# Swapping Side Chains on a Nanobody Against a Bacterial Immunity Protein

The target is an immunity protein from the Klebsiella/Raoultella group: MSDIELERFKTMLREESIDDLLTALAYKMPLHRLDPLIIRGRTEHITNSELIESFDRLYKAGILMTGENGQVVKGPKWVEPEFVKTEKYFPHPR

The starting binder is a nanobody, numbered straight along its chain: QVQLVETGGGLVQPGGSLRLSCTASGFSSPIAFITWYRQAPGKQRELVAVIMVRTGRTNYTDSVRGRFTISRDNTKNMVYLQMNSLKPEDTAVYYCNVLGSDSWGQGTQVTVSS

Structure prediction before any mutation:
């Protein structure tokens, strides 16, 4: 990851809601890497309880669920967050 | 259908310790998170601790950090909550659950009183 992309990633972690961050990242990044990134990126604005409460909301809403190997995957009601749709932090053609 | 049985509650003096146990059965799908919650009379149920099943990583609400330890025994499908340095404000019914489940057991009463 380039230095510019790293700074944009850190800005994303700081600025976006916890629910939107988990919706965008939890199914594609291992949880042991994701938790410390979010906590360190938002040390002023998040407790460990807030992170777990966000997972609980997203699971109850059907946005995230547990896959066959115990990993977090997209749930049947998964919806792409707005910051992803607009490519707010990582604009690129694919 | 998931069935959860909490045990190990009781009456204890301030500064004392208790070990709660959670037995879970009837799982038809993999589990990512197992949690302990508590509910004091007249209050909402609140998160206490969580353990990630795959990695063993744990997390705690701030009021119990350093005093409570969640752990699990994979061979017995058991999850524990070791509670040390108990305070009167820890008095509650304690529940374990799978994250995202609306299905609750009866819980186990913990009472911290002199």
């Amino acid at each position: 990851m380039s230095d510019i992309e790293l700074e944009r990633f850190k800005t994303m972690l700081r600025e976006e809601s916890i629910d939107d961050l988990l919706t965008a990242l939890a199914y594609k990044m291992p949880l042991h890497r994701l938790d410390p990134l979010i906590i360190r990126g938002r040390t002023e604005h998040i407790t460990n309880s807030e992170l777990i409460e966000s997972f609980d909301r997203l699971y109850k809403a059907g946005i995230l669920m547990t896959g066959e190997n115990g990993q977090v995957v997209k749930g049947p009601k998964w919806v792409e967050p707005e910051f992803v749709k607009t490519e707010k932090y990582f604009p690129h053609p694919r | 259908q998931v069935q959860l049985v909490e045990t190990g509650g009781g009456l204890v003096q301030p500064g004392g310790s208790l070990r709660l146990s959670c037995t879970a059965s009837g799982f038809s799908s993999p589990i990512a998170f197992i949690t302990w919650y508590r509910q004091a009379p007249g209050k909402q149920r609140e998160l206490v601790a969580v353990i990630m099943v795959r990695t063993g990583r744990t997390n705690y609400t701030d009021s119990v950090r350093g005093r409570f330890t969640i752990s699990r025994d994979n061979t017995k499908n058991m999850v524990y909550l070791q509670m040390n340095s108990l305070k009167p404000e820890d008095t509650a019914v304690y529940y374990c659950n799978v994250l995202g489940s609306d299905s609750w057991g009866q819980g186990t009463q913990v009472t911290v009183s002199s």

Both the structures and the verdicts below are computed by models; nothing here has been measured in a laboratory.

## Arg57 to Tyr

What happens when Arg57, in the binder's CDR2, becomes tyrosine? The arginine packs against the target's His32, and the swap trades a long, charged chain for an aromatic ring with a hydroxyl.

The change is predicted to improve binding by a wide margin, so Tyr57 is carried forward in the current lead. The new ring packs on the target's Leu31 and Asp35 and hydrogen-bonds to Asp35. Nearby, binder Asn59 gains a hydrogen bond to Asp35, and Arg54 now packs on Gln71. A likely reason is that tyrosine can offer a greasy face to a leucine and a polar group to an acid.

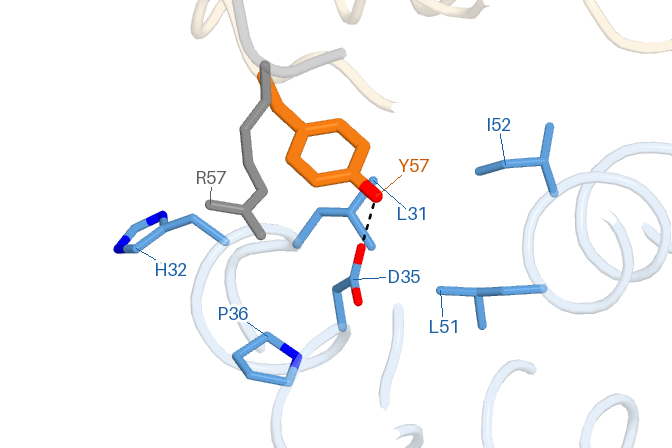
Arg57 to Tyr, with the old side chain in gray, the new one in orange and target residues, including Leu31, His32 and Asp35, in blue. In every panel, a dashed line is a polar contact in that particular model; the text follows the consensus of the predictions, so the two can differ.

## Phe33 to Gln and Tyr57 to Gln

Can glutamine stand in for two aromatic residues at once? In the current lead, Phe33 of CDR1 packs on the target's Leu31, Phe55, Tyr59 and Val72, while Tyr57 packs on Leu31 and Asp35 and hydrogen-bonds to Asp35.

This pair is computed to be strongly unfavorable, and the lead stands. The model settles on no trustworthy placement for the variant, so there are no new contacts to read. Losing two aromatic surfaces beside greasy target residues may be the cause, but the step cannot divide the blame between them.

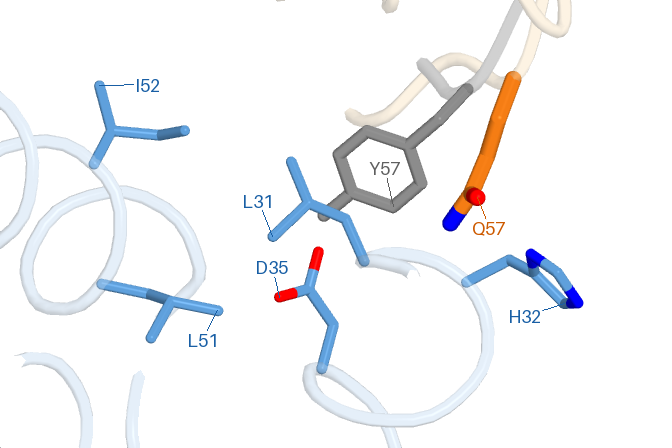
Tyr57 to Gln, drawn with the target's Leu31, His32, Asp35, Leu51 and Ile52.

## Tyr57 to Ser and Asp102 to Ile

What if Tyr57 shrinks to serine while Asp102, in CDR3, turns greasy? Tyr57 has the contacts just described, and Asp102 forms a salt bridge with the target's Lys60.

The double swap is much less likely to bind, by the model, and is set aside. Again the predicted pose is too uncertain to supply contacts. One plausible reading is that isoleucine cannot answer a lysine's charge and serine cannot replace a ring, though the two effects remain tangled.

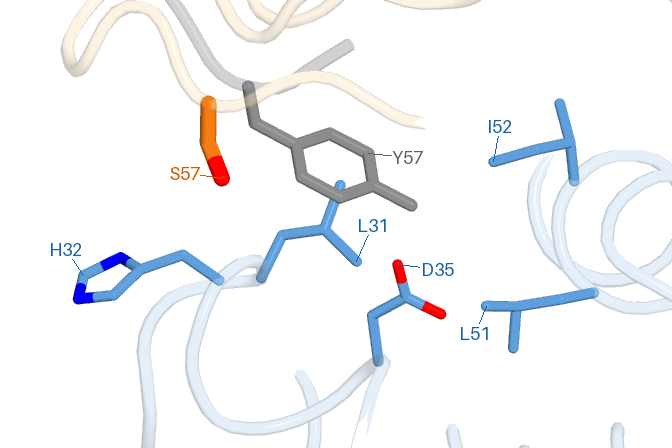
Tyr57 to Ser, drawn with the target's Leu31, His32, Asp35, Leu51 and Ile52.

## Arg54 to Ser and Leu99 to Phe

Does a shorter residue in CDR2 go well with a larger one in CDR3? Arg54 packs on the target's Gly70 and Gln71, and its side chain hydrogen-bonds to the backbone of Asn69. Leu99 packs on Phe55, Asp56 and Tyr59.

Together, the swaps are predicted to impair binding, so the current lead is unchanged. Ser54 still packs on Gly70 and bonds to that residue's backbone, but no longer reaches Gln71. Phe99 keeps the leucine's neighbors and adds Ile52. The contacts alone do not explain the loss, and neither swap can be singled out here.

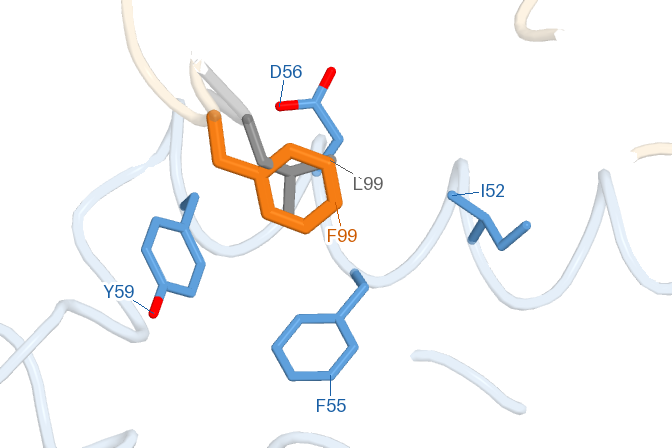
Leu99 to Phe, drawn with the target's Ile52, Phe55, Asp56 and Tyr59.

## Phe33 to Tyr

How much can one hydroxyl matter? Phe33 packs on the target's Leu31, Phe55, Tyr59 and Val72, and tyrosine keeps the ring while adding a polar group.

The variant is predicted to bind worse than the current lead, which therefore keeps its phenylalanine. Tyr33 still packs on Leu31 and Phe55 but loses Tyr59 and Val72, and binder Arg54 gives up its packing on Gly70 and Gln71. The added polar group probably sits poorly among these largely greasy neighbors.

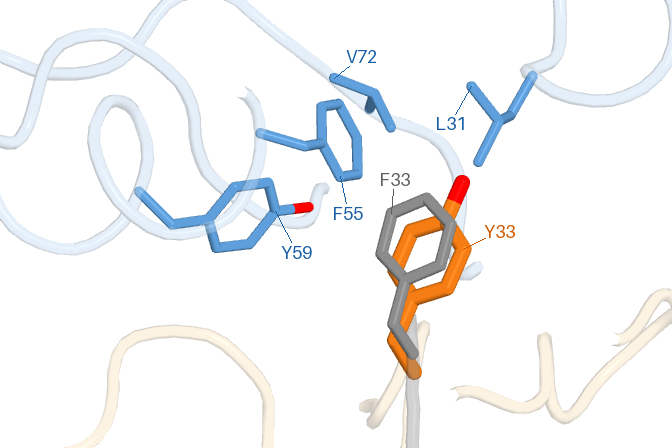
Phe33 to Tyr, drawn with the target's Leu31, Phe55, Tyr59 and Val72.

## Leu99 to Met and Gly100 to Arg

Is there room for bulk at the tip of CDR3? Leu99 packs on the target's Phe55, Asp56 and Tyr59. Beside it, Gly100 has no side chain to offer, but its backbone hydrogen-bonds to Asp56.

The model computes this pair to be highly unfavorable, leaving the lead in place. It gives no dependable pose, so the fate of those contacts is unknown. A large arginine in place of glycine could disturb the close approach to Asp56, but methionine changes at the same time and may share the blame.

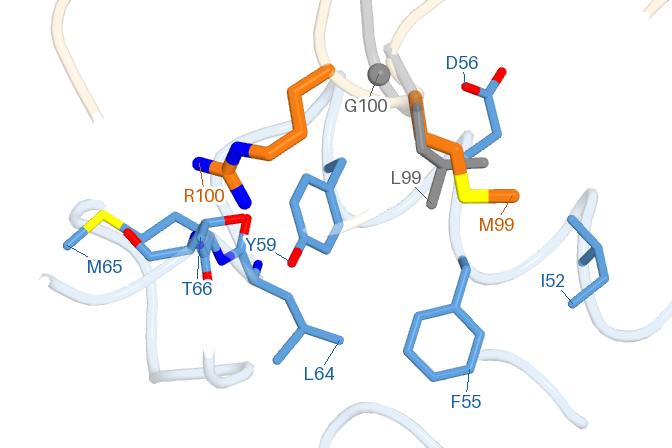
Leu99 to Met and Gly100 to Arg, laid onto the earlier design's pose, with the target's Phe55, Asp56 and Tyr59 among the residues drawn.

## Pro30 to Leu and Met52 to Arg

What do two swaps near the edges of the contact area do? Pro30, in CDR1, packs on the target's Glu68. Met52, in CDR2, makes only glancing contact with Leu31, Gly70 and Val72.

The combination is predicted to bind far worse, and neither change is kept. With no reliable pose to inspect, the cause stays open. Arginine does bring a positive charge to a spot where methionine met mostly uncharged, greasy surface, which may hurt.

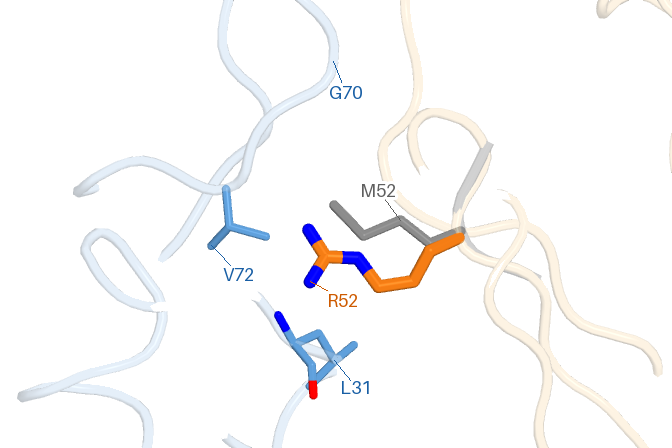
Met52 to Arg, laid onto the earlier design's pose, with the target's Leu31, Gly70 and Val72.

## Leu99 to Ser and Asp102 to Tyr

Can CDR3 give up a greasy side chain and a charge together? Leu99 packs on the target's Phe55, Asp56 and Tyr59, while Asp102 holds its salt bridge with Lys60.

By the model, this design is much less likely to bind than the current lead, so both originals stay. Ser99 merely grazes Asp56. Tyr102 packs on Lys60, but without the salt bridge. Other contacts shift: Phe33 leaves Leu31 and Val72 for Asp56, Pro30 loses Glu68, Ala32 gains Tyr59 and Met52 gains Phe55. Serine is probably too small and polar to replace leucine here, though Tyr102 may contribute to the loss.

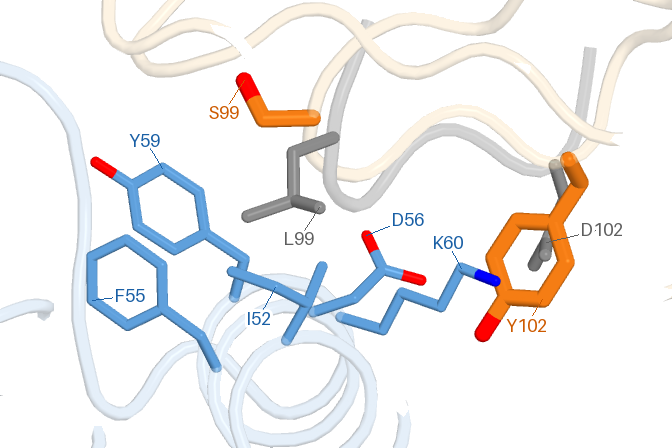
Leu99 to Ser and Asp102 to Tyr, drawn with the target's Ile52, Phe55, Asp56, Tyr59 and Lys60.

## Leu99 to Phe

What does phenylalanine do at position 99 when Arg54 is left alone? The leucine it replaces packs on the target's Phe55, Asp56 and Tyr59.

On its own, the swap is still predicted to impair binding, and Leu99 remains. As before, the ring touches all the leucine's neighbors plus Ile52, while binder Arg54 loses its packing on Gln71. The extra contact does not rescue the design; perhaps the larger ring fits only by nudging its surroundings.

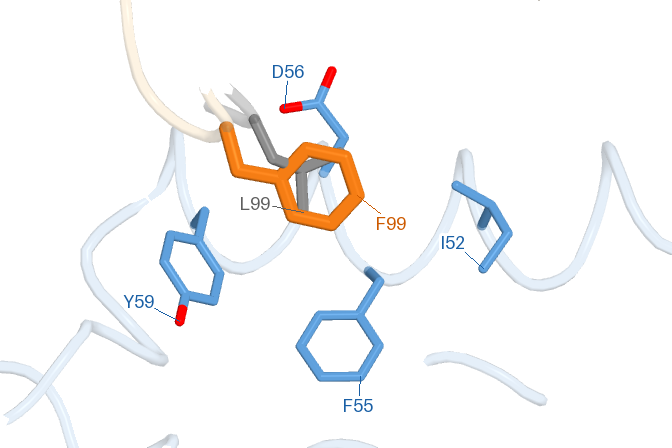
Leu99 to Phe as a single swap, drawn with the target's Ile52, Phe55, Asp56 and Tyr59.

## Leu99 to Val

And if position 99 gets smaller but stays greasy? Valine is a trimmed, branched relative of leucine, facing the same Phe55, Asp56 and Tyr59 on the target.

The model sees no real difference in binding, so the current lead is not replaced. Val99 packs on the very same target residues. That fits the idea that a modest greasy side chain is enough here.

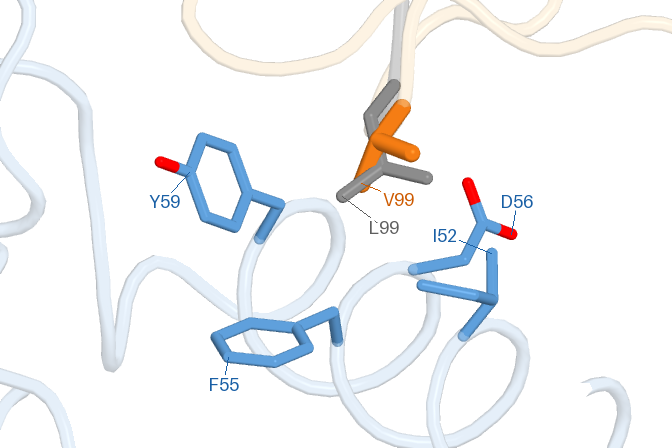
Leu99 to Val, drawn with the target's Ile52, Phe55, Asp56 and Tyr59.

## Arg54 to Ser

How much does the lead depend on Arg54? This CDR2 side chain packs on the target's Gly70 and Gln71 and hydrogen-bonds to the backbone of Asn69; serine is far shorter and carries no charge.

The swap is computed to be neither favorable nor unfavorable to any clear degree, and the arginine stays. Ser54 packs on Gly70 and bonds to its backbone, while Met52 picks up packing on Leu31. A short polar group can apparently serve this stretch of exposed backbone about as well as a long one. Since Phe99 alone is unfavorable, it is the likelier source of the loss when these two swaps were paired.

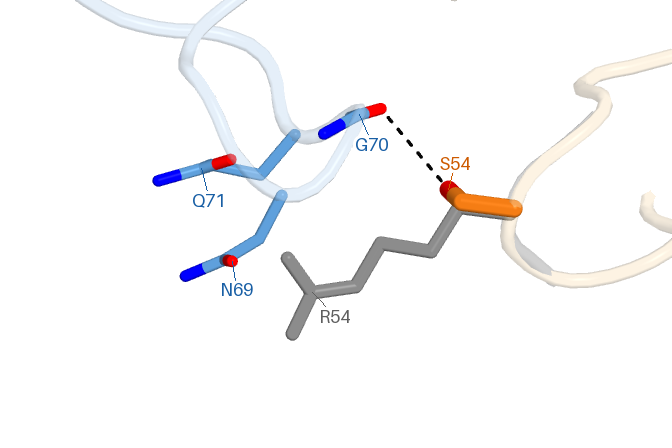
Arg54 to Ser, drawn with the target's Asn69, Gly70 and Gln71.

## Tyr57 to Gln and Leu99 to Arg

Could polar side chains at both positions build a different interface? Tyr57 packs on the target's Leu31 and Asp35 with a hydrogen bond to Asp35, and Leu99 packs on Phe55, Asp56 and Tyr59.

The result is predicted to bind far worse than the current lead, which holds. Yet the binder does find contacts, in a different pose. Gln57 packs on Gly70, Gln71 and Val72 and bonds to the backbone of Gly70. Arg99 forms a salt bridge with Asp35, packs on Asp35, Asn48 and Leu51, and bonds through its side chain to the backbone of Ile46 and Thr47; its own backbone bonds to Asn48. A rich set of polar contacts evidently does not guarantee a good prediction. The arginine's charge may be what draws the loop toward Asp35.

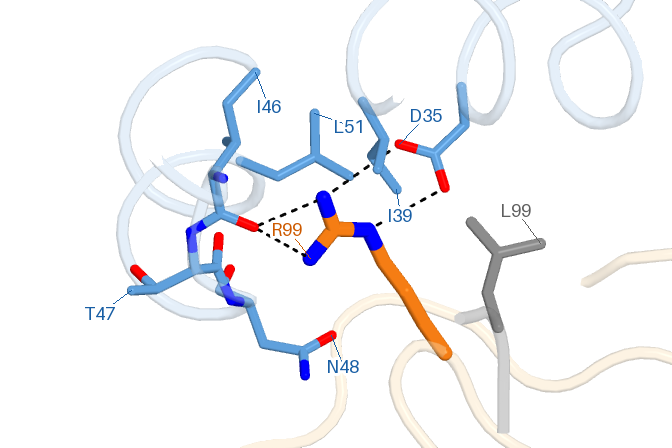
Leu99 to Arg, with the old binder laid onto the new pose and the target's Asp35, Ile46, Thr47, Asn48 and Leu51 among the residues drawn.

## Ala32 to Thr

Does a small side chain in CDR1 gain from a hydroxyl? Ala32 packs on the target's Thr66, and threonine adds both a little bulk and a polar group.

Binding is predicted to be about the same, so Ala32 stays in the lead. Thr32 keeps its packing on Thr66 and hydrogen-bonds to Thr66, Tyr59 and the backbone of Gly70; Met52 also packs on Leu31. Those additions look helpful, and the contacts do not show why they bring no predicted gain.

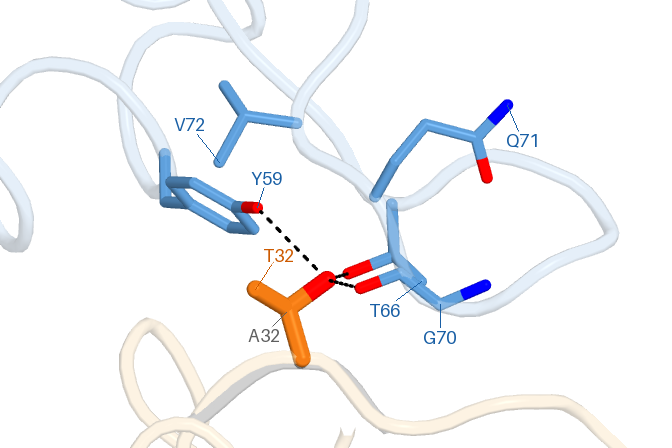
Ala32 to Thr, drawn with the target's Tyr59, Thr66, Gly70, Gln71 and Val72.

## Met52 to Glu and Leu99 to Ile

What if Met52 becomes acidic while Leu99 changes only its branching? Met52 has just its glancing contacts with the target's Leu31, Gly70 and Val72, and Leu99 packs on Phe55, Asp56 and Tyr59.

This pair is predicted to bind better, a plain gain, and both swaps join Tyr57 in the current lead. Glu52 packs on Pro30 and Leu31, and its side chain bonds to the backbone of Leu31 and His32. Ile99 keeps the leucine's neighbors. Binder Leu47 gains Asn48, while Phe33 loses Tyr59. The glutamate's new polar contacts are a tempting explanation, but the swaps were not tested apart.

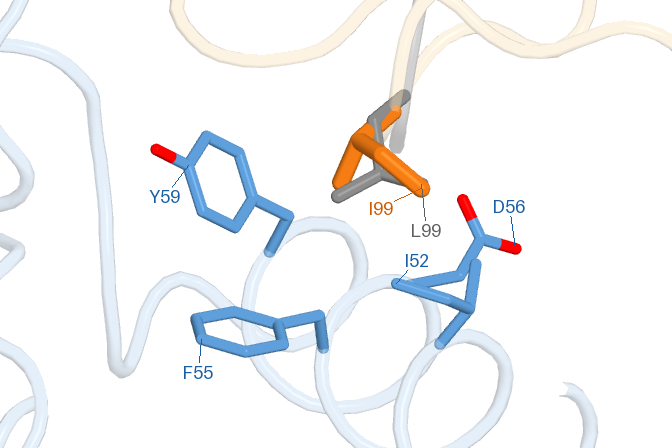
Leu99 to Ile, drawn with the target's Ile52, Phe55, Asp56 and Tyr59.

## Arg54 to Lys and Asp102 to Tyr

Can the lead exchange one positive residue for another and also give up its acid in CDR3? Arg54 now packs only on the target's Gln71, and Asp102 keeps the salt bridge with Lys60.

The two designs come out level, by the model, so the lead keeps Arg54 and Asp102. Lys54 packs on Gly70 and Gln71 and bonds to the backbone of Asn69. Tyr102 packs on Lys60 in place of the salt bridge, and Glu52 loses its bond to the backbone of His32. Gains and losses may simply offset each other.

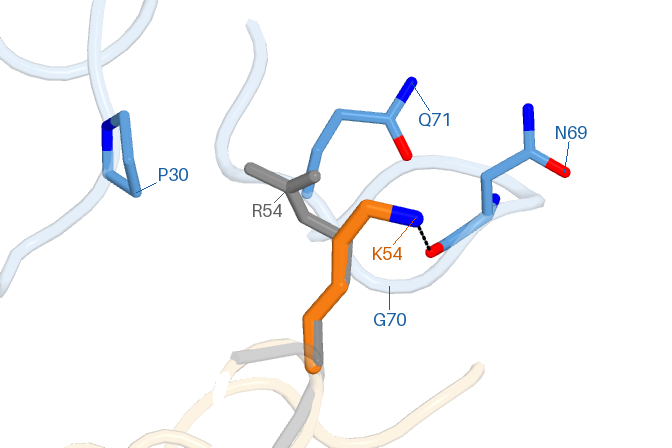
Arg54 to Lys, drawn with the target's Pro30, Asn69, Gly70 and Gln71.

## Tyr57 to Asn

Is a polar group at position 57 enough without the ring? In the lead, Tyr57 packs on the target's Leu31, His32 and Asp35 and hydrogen-bonds to Asp35.

Asparagine is predicted to impair binding, and the tyrosine stays. Asn57 packs on and bonds to His32 but loses Leu31 and Asp35. Around it, Leu47 loses Asn48, and Glu52 loses its packing on Pro30 and its bond to the backbone of Leu31. The smaller side chain probably cannot cover the surface that the aromatic ring does.

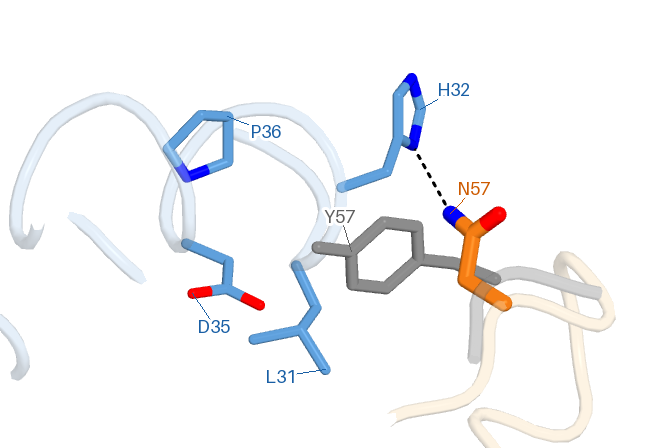
Tyr57 to Asn, drawn with the target's Leu31, His32, Asp35 and Pro36.

## The Design That Leads

The best design carries Tyr57, Glu52 and Ile99, and is predicted to bind far better than the starting nanobody, with moderate confidence in its modelled interface: QVQLVETGGGLVQPGGSLRLSCTASGFSSPIAFITWYRQAPGKQRELVAVIEVRTGYTNYTDSVRGRFTISRDNTKNMVYLQMNSLKPEDTAVYYCNVIGSDSWGQGTQVTVSS

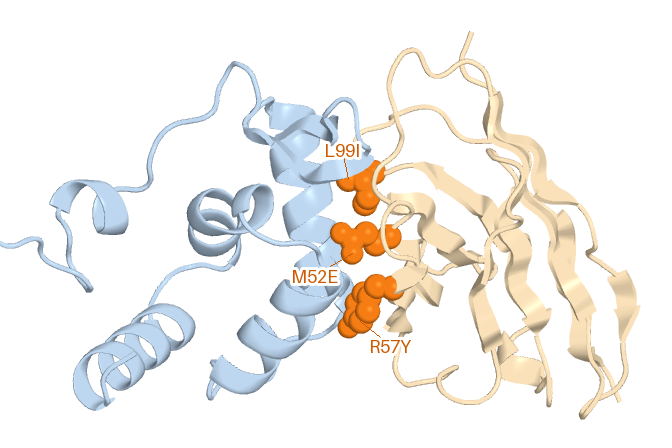
The whole complex, with the target in pale blue, the binder in pale orange and the side chains that differ from the start as orange spheres.

## What This Target Wants From a Binder

The predictions favor an aromatic side chain with a polar group at binder position 57, facing the target's Leu31, His32 and Asp35. Asparagine alone falls short there, and glutamine and serine fail in combination with other swaps. Position 33 favors a plain phenylalanine against Leu31, Phe55 and Val72; even tyrosine costs something.

At position 99, facing Phe55, Asp56 and Tyr59, the predictions favor a mid-sized, branched greasy residue: leucine and valine come out level, and isoleucine belongs to the best design. Phenylalanine is worse, and serine and arginine appear only in poor pairs. Glutamate at 52 looks promising for the exposed backbone of Leu31 and His32, though its benefit was never separated from that of Ile99.

Position 54 is forgiving, and threonine at 32 is tolerated without gain. Keeping Gly100 near Asp56 and Asp102 near Lys60 seems prudent, but the evidence is mixed: Gly100 was changed only alongside Leu99, and tyrosine at 102 was tolerated in one pair and part of a failure in another. Above all, the predictions favor side chains that suit their neighbors over those that merely add contacts.